# Designing a minibinder against an Acinetobacter DUF4431 protein

The site on this target, a DUF4431 domain-containing protein from Acinetobacter, mixes carboxylates and lysines with exposed aromatic and aliphatic side chains. Covering nonpolar surface is generally favorable, but covering a charge strips away water that needs replacing with a suitable partner. A binder has to settle both accounts in one pose.

Target sequence: MMNLKLILISFLFCSKVFALEQNSYIGQIQVEKFENEQNKTIKYDVISLKNPQNIYIPDEDLNLKNIKKIQLNYMDRKFKIVYKKPAKIICKDLYSADSIYHYTDVICIVDKILYK

Starting minibinder, 66 residues: VKRTKNKITVKLSPKATLAQRVSRAGTYFFLDYDDPEERELPVFEANSENGKKARAEFERALAEQQ

Modelled complex:
Amino acid sequence: MMNLKLILISFLFCSKVFALEQNSYIGQIQVEKFENEQNKTIKYDVISLKNPQNIYIPDEDLNLKNIKKIQLNYMDRKFKIVYKKPAKIICKDLYSADSIYHYTDVICIVDKILYK
Amino acid sequence: VKRTKNKITVKLSPKATLAQRVSRAGTYFFLDYDDPEERELPVFEANSENGKKARAEFERALAEQQ
């Protein structure tokens, strides 16, 4: 008779590891600029990914391909930002661009920033 | 009222919208003033002080527009 409890524990552990890696990104934080239609310069932070990657947004059922940079939304939290230094960004959530404030195809709601 | 898979957007005024986004990470409220001088879209977690205020405004506006 198979040990069903042991199988269930292994399944739960694997699911936890997979979800953690889906929410983290490695690269460097950079400031990018956009000139709007009123000739004003808008600055925004992105993580420029070490390697381009495909990103799936589960709650939108949206696959985004060849993503090279992800705009960061810090909300009302304060983070220590060190630009152009290798970093790992852990995202609390991801959402797709749908406003004048969005300059990349996907935006990260930042949870943690880990520097090398 | 605009509805997508996980997001409901209501109008607060001619230039302002408020959206409730439900995700596995939680519920968020997105407050868009359509202001090109703002660097970042205001986003509030539903359980935060501003999130609770946003929920009240969202529920009121939703009821008026349905």

All structures here are predicted, and every change in binding is a computational model's judgment rather than a measurement. Each mutant is compared with the parent sequence, meaning the best design so far.

## Strand 3 and the neighboring sheet

The first swap is Ser23Arg, in binder strand 3, where serine rests against target Asp59 and hydrogen-bonds to Asp93. The mutant ranks far lower and is dropped. It has no reliable pose, so contacts cannot explain the result, although crowding of positive charge between binder Arg21 and Arg24 is one possibility.

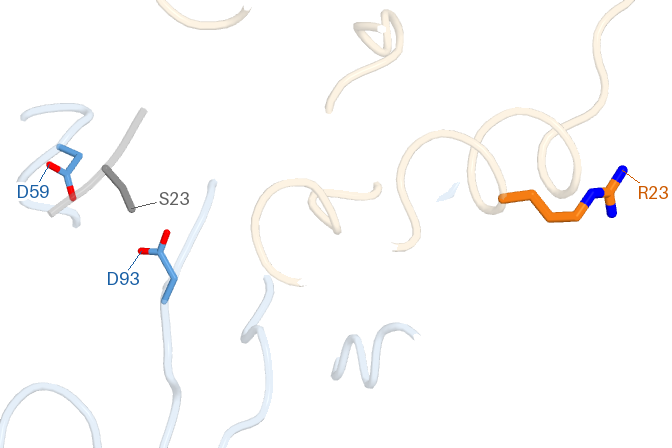
Ser23Arg is laid onto the parent's pose, with the old side chain gray, the new one orange, and target Asp59 and Asp93 blue. Dashes in these pictures mark polar contacts in a single prediction; some don't hold up in repeat predictions, and the text doesn't count them.

Next comes Arg24Thr/Asp32Tyr/Glu40Tyr/Phe44Trp. Binder loop residue Arg24 holds target Asp59 through a salt bridge and a backbone hydrogen bond, and Asp32 in strand 4 touches target Tyr101. In strand 5, Glu40 meets target Asn73 and the backbone of Tyr74 and Met75, while Phe44 has no steady partner. The predicted effect is positive, and all four swaps enter the parent sequence.

Thr24 keeps the backbone bond and replaces the salt bridge with a hydrogen bond. Tyr32 bonds to target Asp98 and lies against Ser99, Tyr40 bonds to target Asp45 and lies against Tyr74, and Trp44 grazes target Asp76. The backbone of binder Tyr33 also gains a bond to target Tyr101. Tyrosine plausibly suits this surface because it can donate a hydrogen bond to carboxylates that would repel an acid, but no swap can be credited alone.

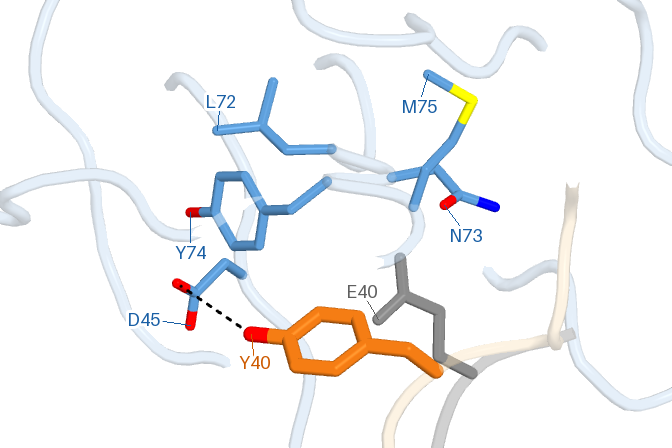
Glu40Tyr is shown with target Asp45, Asn73, Tyr74 and Met75.

## Along strands 4 and 5

Glu45Trp replaces a strand 5 glutamate that lies against target Met75 and forms a salt bridge with Lys92. The modelled interaction gets weaker, so glutamate stays. Tryptophan touches both residues but cannot pair with the lysine's charge, suggesting that the ion pair is worth more here than extra bulk.

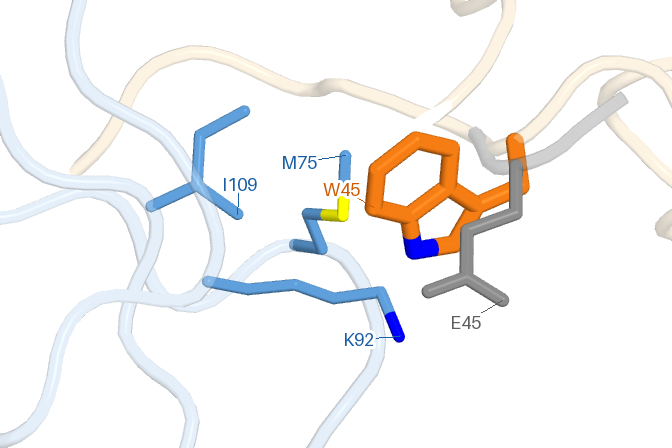
Glu45Trp appears beside target Met75, Lys92 and Ile109.

In Tyr32Trp/Arg39Met, the binder exchanges the tyrosine bonded to target Asp98 and a strand 5 arginine paired with target Asp45. This mutant is inferior by the score. Trp32 rests on target Ser99 and Tyr101, and Met39 on target Ile42. Both swaps trade a polar bond for packing, and either could account for the loss.

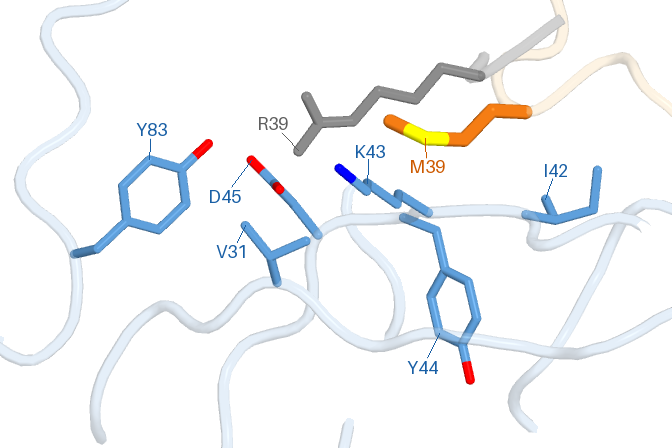
Arg39Met is shown near target Ile42, Lys43 and Asp45.

Asp34Pro alters a strand 4 residue that only brushes target Tyr101. The ranking is essentially unchanged, and the swap is not kept. Proline sits more fully against that ring, and binder Tyr40 gains contact with target Met75, yet these additions bring no evident benefit.

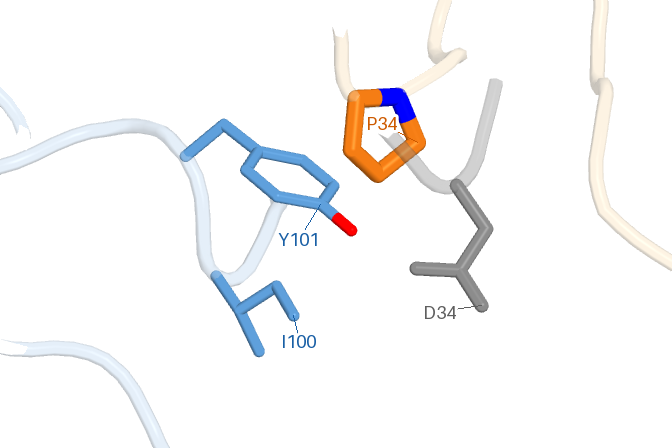
Asp34Pro appears with target Ile100 and Tyr101.

## The acidic cluster and the methionine patch

Arg21Lys changes a strand 3 arginine that bridges target Glu60 and Asp93, bonds to the Leu94 backbone and leans on Tyr95. The mutant ranks lower. Lysine retains the Asp93 and Tyr95 contacts but loses the others, probably because its amine cannot span as many acceptors as arginine's broad guanidinium group.

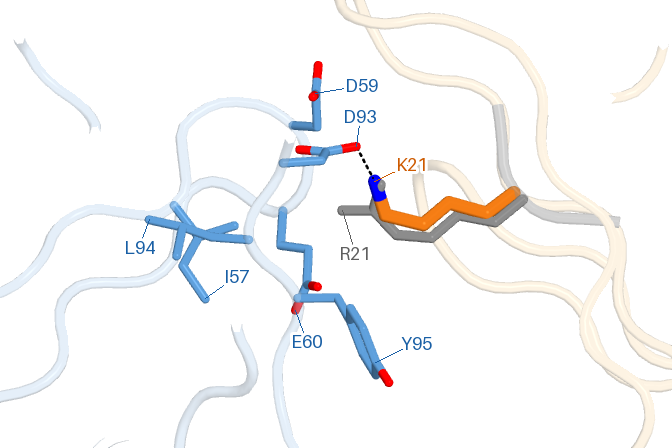
Arg21Lys is shown among target Glu60, Asp93, Leu94 and Tyr95.

Binder Val43, in strand 5, sits against target Met75. With Val43Phe, the predicted effect is strongly negative. No dependable pose emerges, and a reasonable guess is that the ring is too large for the space that valine fills.

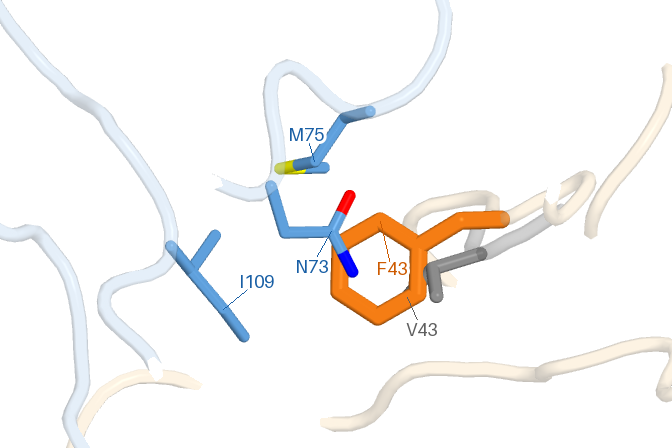
Val43Phe appears near target Asn73, Met75 and Ile109.

Tyr28Gln removes a strand 4 ring that covers target Met75, Asp93 and Ile109. By the score this mutant is inferior, and its placement is uncertain. A flexible, polar glutamine presumably cannot supply the broad face that tyrosine offers to methionine and isoleucine.

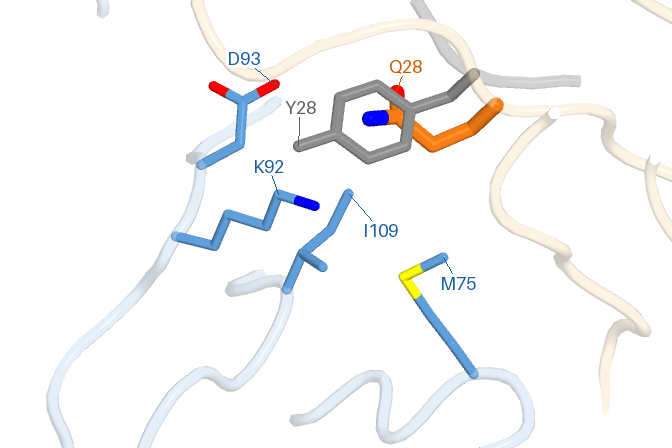
Tyr28Gln is shown with target Met75, Lys92, Asp93 and Ile109.

Ser23Tyr/Val43Tyr enlarges both the binder serine beside target Asp59 and Asp93 and the valine on target Met75. The modelled interaction becomes much weaker, with no trustworthy pose. The result echoes phenylalanine at position 43, though Tyr23 may contribute too.

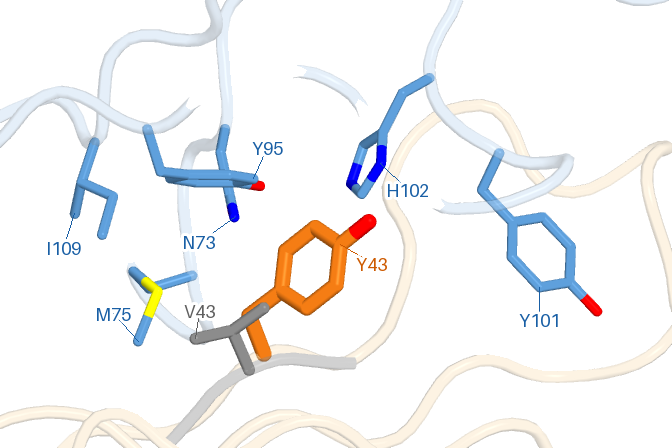
Val43Tyr appears with target Asn73, Met75, Tyr95 and Ile109.

Ser23Arg is now made on the parent sequence that carries Thr24, Tyr32, Tyr40 and Trp44. The serine still touches target Asp59 and bonds to Asp93. The mutant ranks higher, and Arg23 is carried forward.

The new arginine forms salt bridges with target Asp59, Glu60 and Asp93 and bonds to the Leu94 backbone. Binder Arg21 gives up target Asp93, Leu94 and Tyr95 and pairs with Asp98, while binder Asn50 gains a bond to target Asp76. Since the same swap ranks far lower on the starting design, its value depends on the background. The removal of neighboring Arg24 may leave the acidic cluster open to Arg23, although any of the four earlier swaps could be involved.

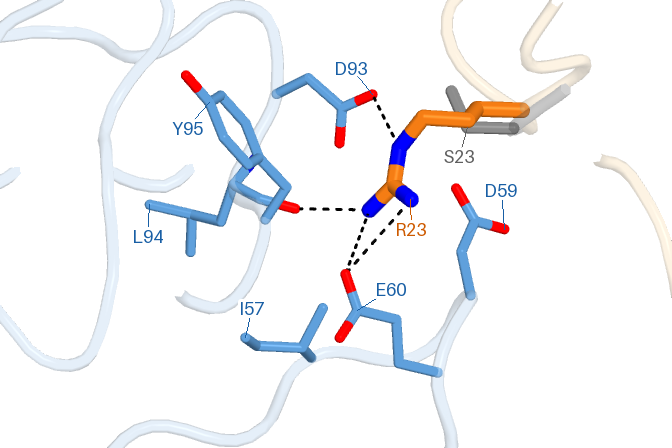
Ser23Arg is shown among target Asp59, Glu60, Asp93 and Leu94.

## Across the sheet and its loops

Lys7Gln/Thr24Arg/Glu37Asp/Arg39Glu spans the binder's face. Lys7 in strand 2 pairs with target Asp98, and Thr24 bonds to target Asp59. The backbone of binder loop residue Glu37 bonds to target Lys40, while Arg39 now lies on target Ile100 and Tyr101. The mutant is far inferior by the score and cannot be placed reliably. Losing positive charge at positions 7 and 39 could be responsible, as could restoring an arginine beside Arg23.

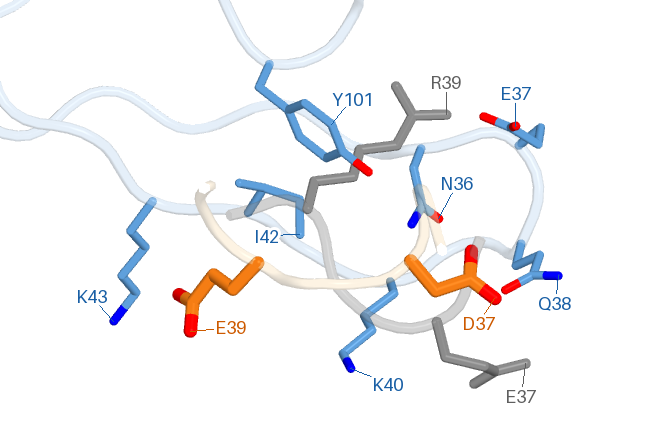
Arg39Glu and Glu37Asp are laid onto the parent's pose near target Glu37, Lys40 and Tyr101.

Tyr28Arg/Asp35Leu changes two strand 4 residues: the tyrosine on target Met75, Lys92, Asp93 and Ile109, and an aspartate whose backbone bonds to target Tyr101. A large negative effect is predicted, and the pose is unresolved. Arginine may fit poorly beside nonpolar groups and a lysine, but leucine's share is unknown.

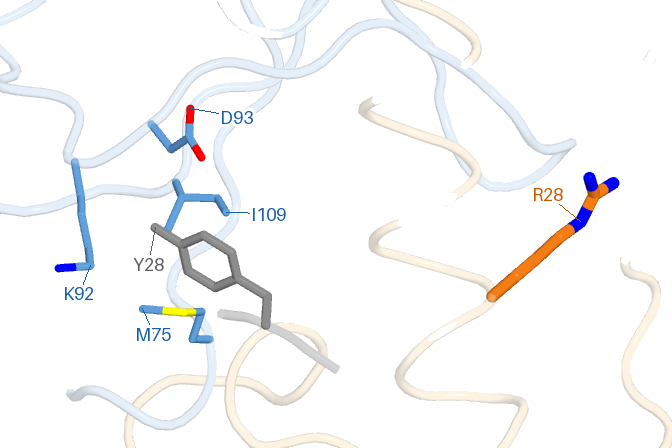
Tyr28Arg is overlaid on the parent's pose with target Met75, Lys92, Asp93 and Ile109.

Arg23Leu/Thr24Arg/Glu38Asp/Arg39Ser replaces the binder's arginine in the acidic cluster, its threonine on target Asp59, and two strand 5 residues beside target Tyr101. This combination ranks far lower, without a credible pose. Leucine cannot form Arg23's salt bridges, which is a likely cost, though the other swaps confound the comparison.

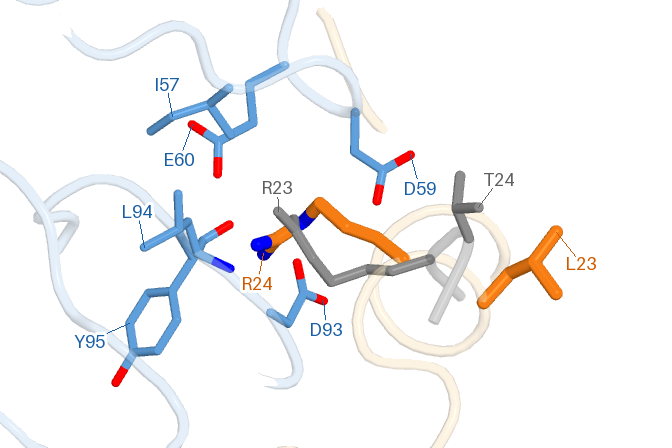
Arg23Leu and Thr24Arg are placed on the parent's pose beside target Asp59, Glu60 and Asp93.

Arg23Ala/Asp35Leu/Val43Met/Glu45Tyr alters binder residues that meet, respectively, the target's acidic cluster, Tyr101, Asn73 with Met75, and Met75 with Lys92. The modelled interaction weakens sharply, and no clear arrangement is found. Removing the ion pairs at both 23 and 45 offers a plausible explanation, but none of the swaps is isolated.

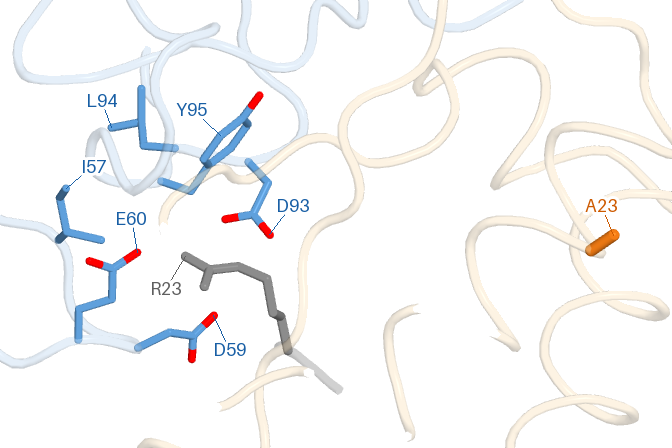
Arg23Ala is laid onto the parent's pose among target Asp59, Glu60 and Asp93.

## The entry to strand 5

Glu38Tyr replaces a binder glutamate in only glancing contact with target Tyr101. The mutant ranks far lower and lacks a dependable pose. So faint an original contact does not explain so large a loss.

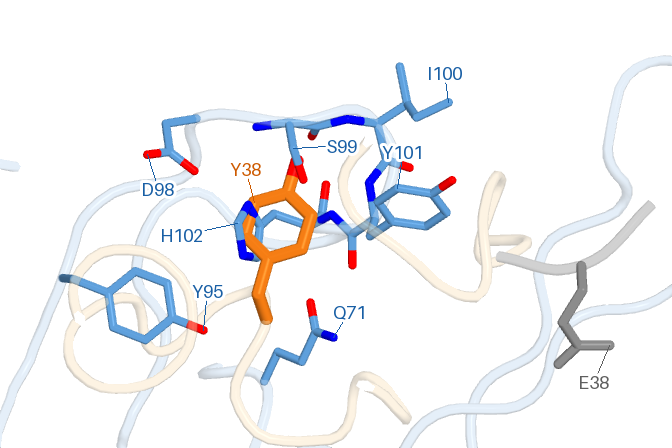
Glu38Tyr appears near target Ser99, Ile100, Tyr101 and His102.

Glu37Thr/Pro42Ser changes the binder loop glutamate whose backbone bonds to target Lys40, along with a strand 5 proline that has no lasting target contact. The predicted effect is strongly positive, and both swaps are kept.

Thr37 only skims target Lys40 and Ser42 has no steady partner, while elsewhere the backbone of binder Ala25 gains a hydrogen bond to target Lys92. Local contacts leave the gain unexplained. Replacing proline restores a backbone NH that might regularize the strand, and removing glutamate might ease repulsion from an acidic site, but the two contributions cannot be separated.

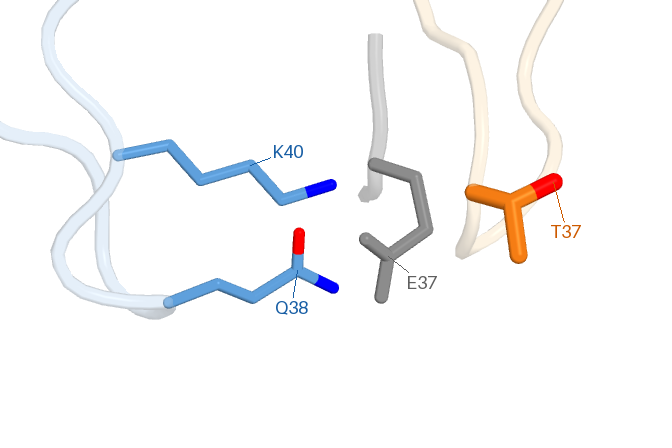
Glu37Thr is shown with target Gln38 and Lys40.

## The whole interface

This last mutant is the best design overall. It carries Ser23Arg/Arg24Thr/Asp32Tyr/Glu37Thr/Glu40Tyr/Pro42Ser/Phe44Trp, ranks far higher than the start, and has a confidently predicted interface.

Final sequence: VKRTKNKITVKLSPKATLAQRVRTAGTYFFLYYDDPTERYLSVWEANSENGKKARAEFERALAEQQ

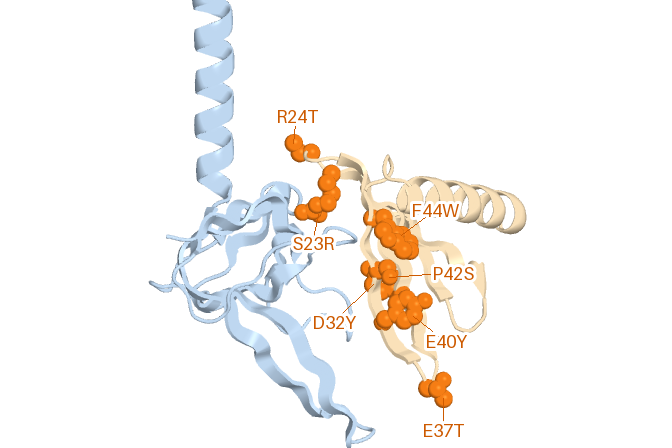
The final complex shows the target in pale blue and the binder in pale orange, with side chains that differ from the start as orange spheres.

The predictions favor positive charge placed precisely against the target's acids. Binder Arg23 engages target Asp59, Glu60 and Asp93, Arg21 spans target Glu60 and Asp98, and Lys7 also pairs with target Asp98. Neutral hydrogen-bond donors complete this region, with binder Thr24 on target Asp59 and binder Tyr32 on target Asp98.

Around target Met75, the predictions favor an aromatic ring at binder position 28, a compact valine at 43, and a glutamate at 45 to pair with target Lys92. Binder Phe30 covers target Tyr95, while binder Tyr32, Arg39 and Leu41 lie against target Tyr101. Binder Thr37 and Ser42 are favored as a pair despite having little direct contact.

The changes to avoid, by these predictions, are an aromatic ring at binder position 43, glutamine at 28, lysine at 21, tyrosine at 38, and trading salt bridges for nonpolar bulk. Arginines at both 23 and 24 also appear unfavorable, a reminder that a charged side chain has to suit its neighbors on the binder as well as its partners on the target.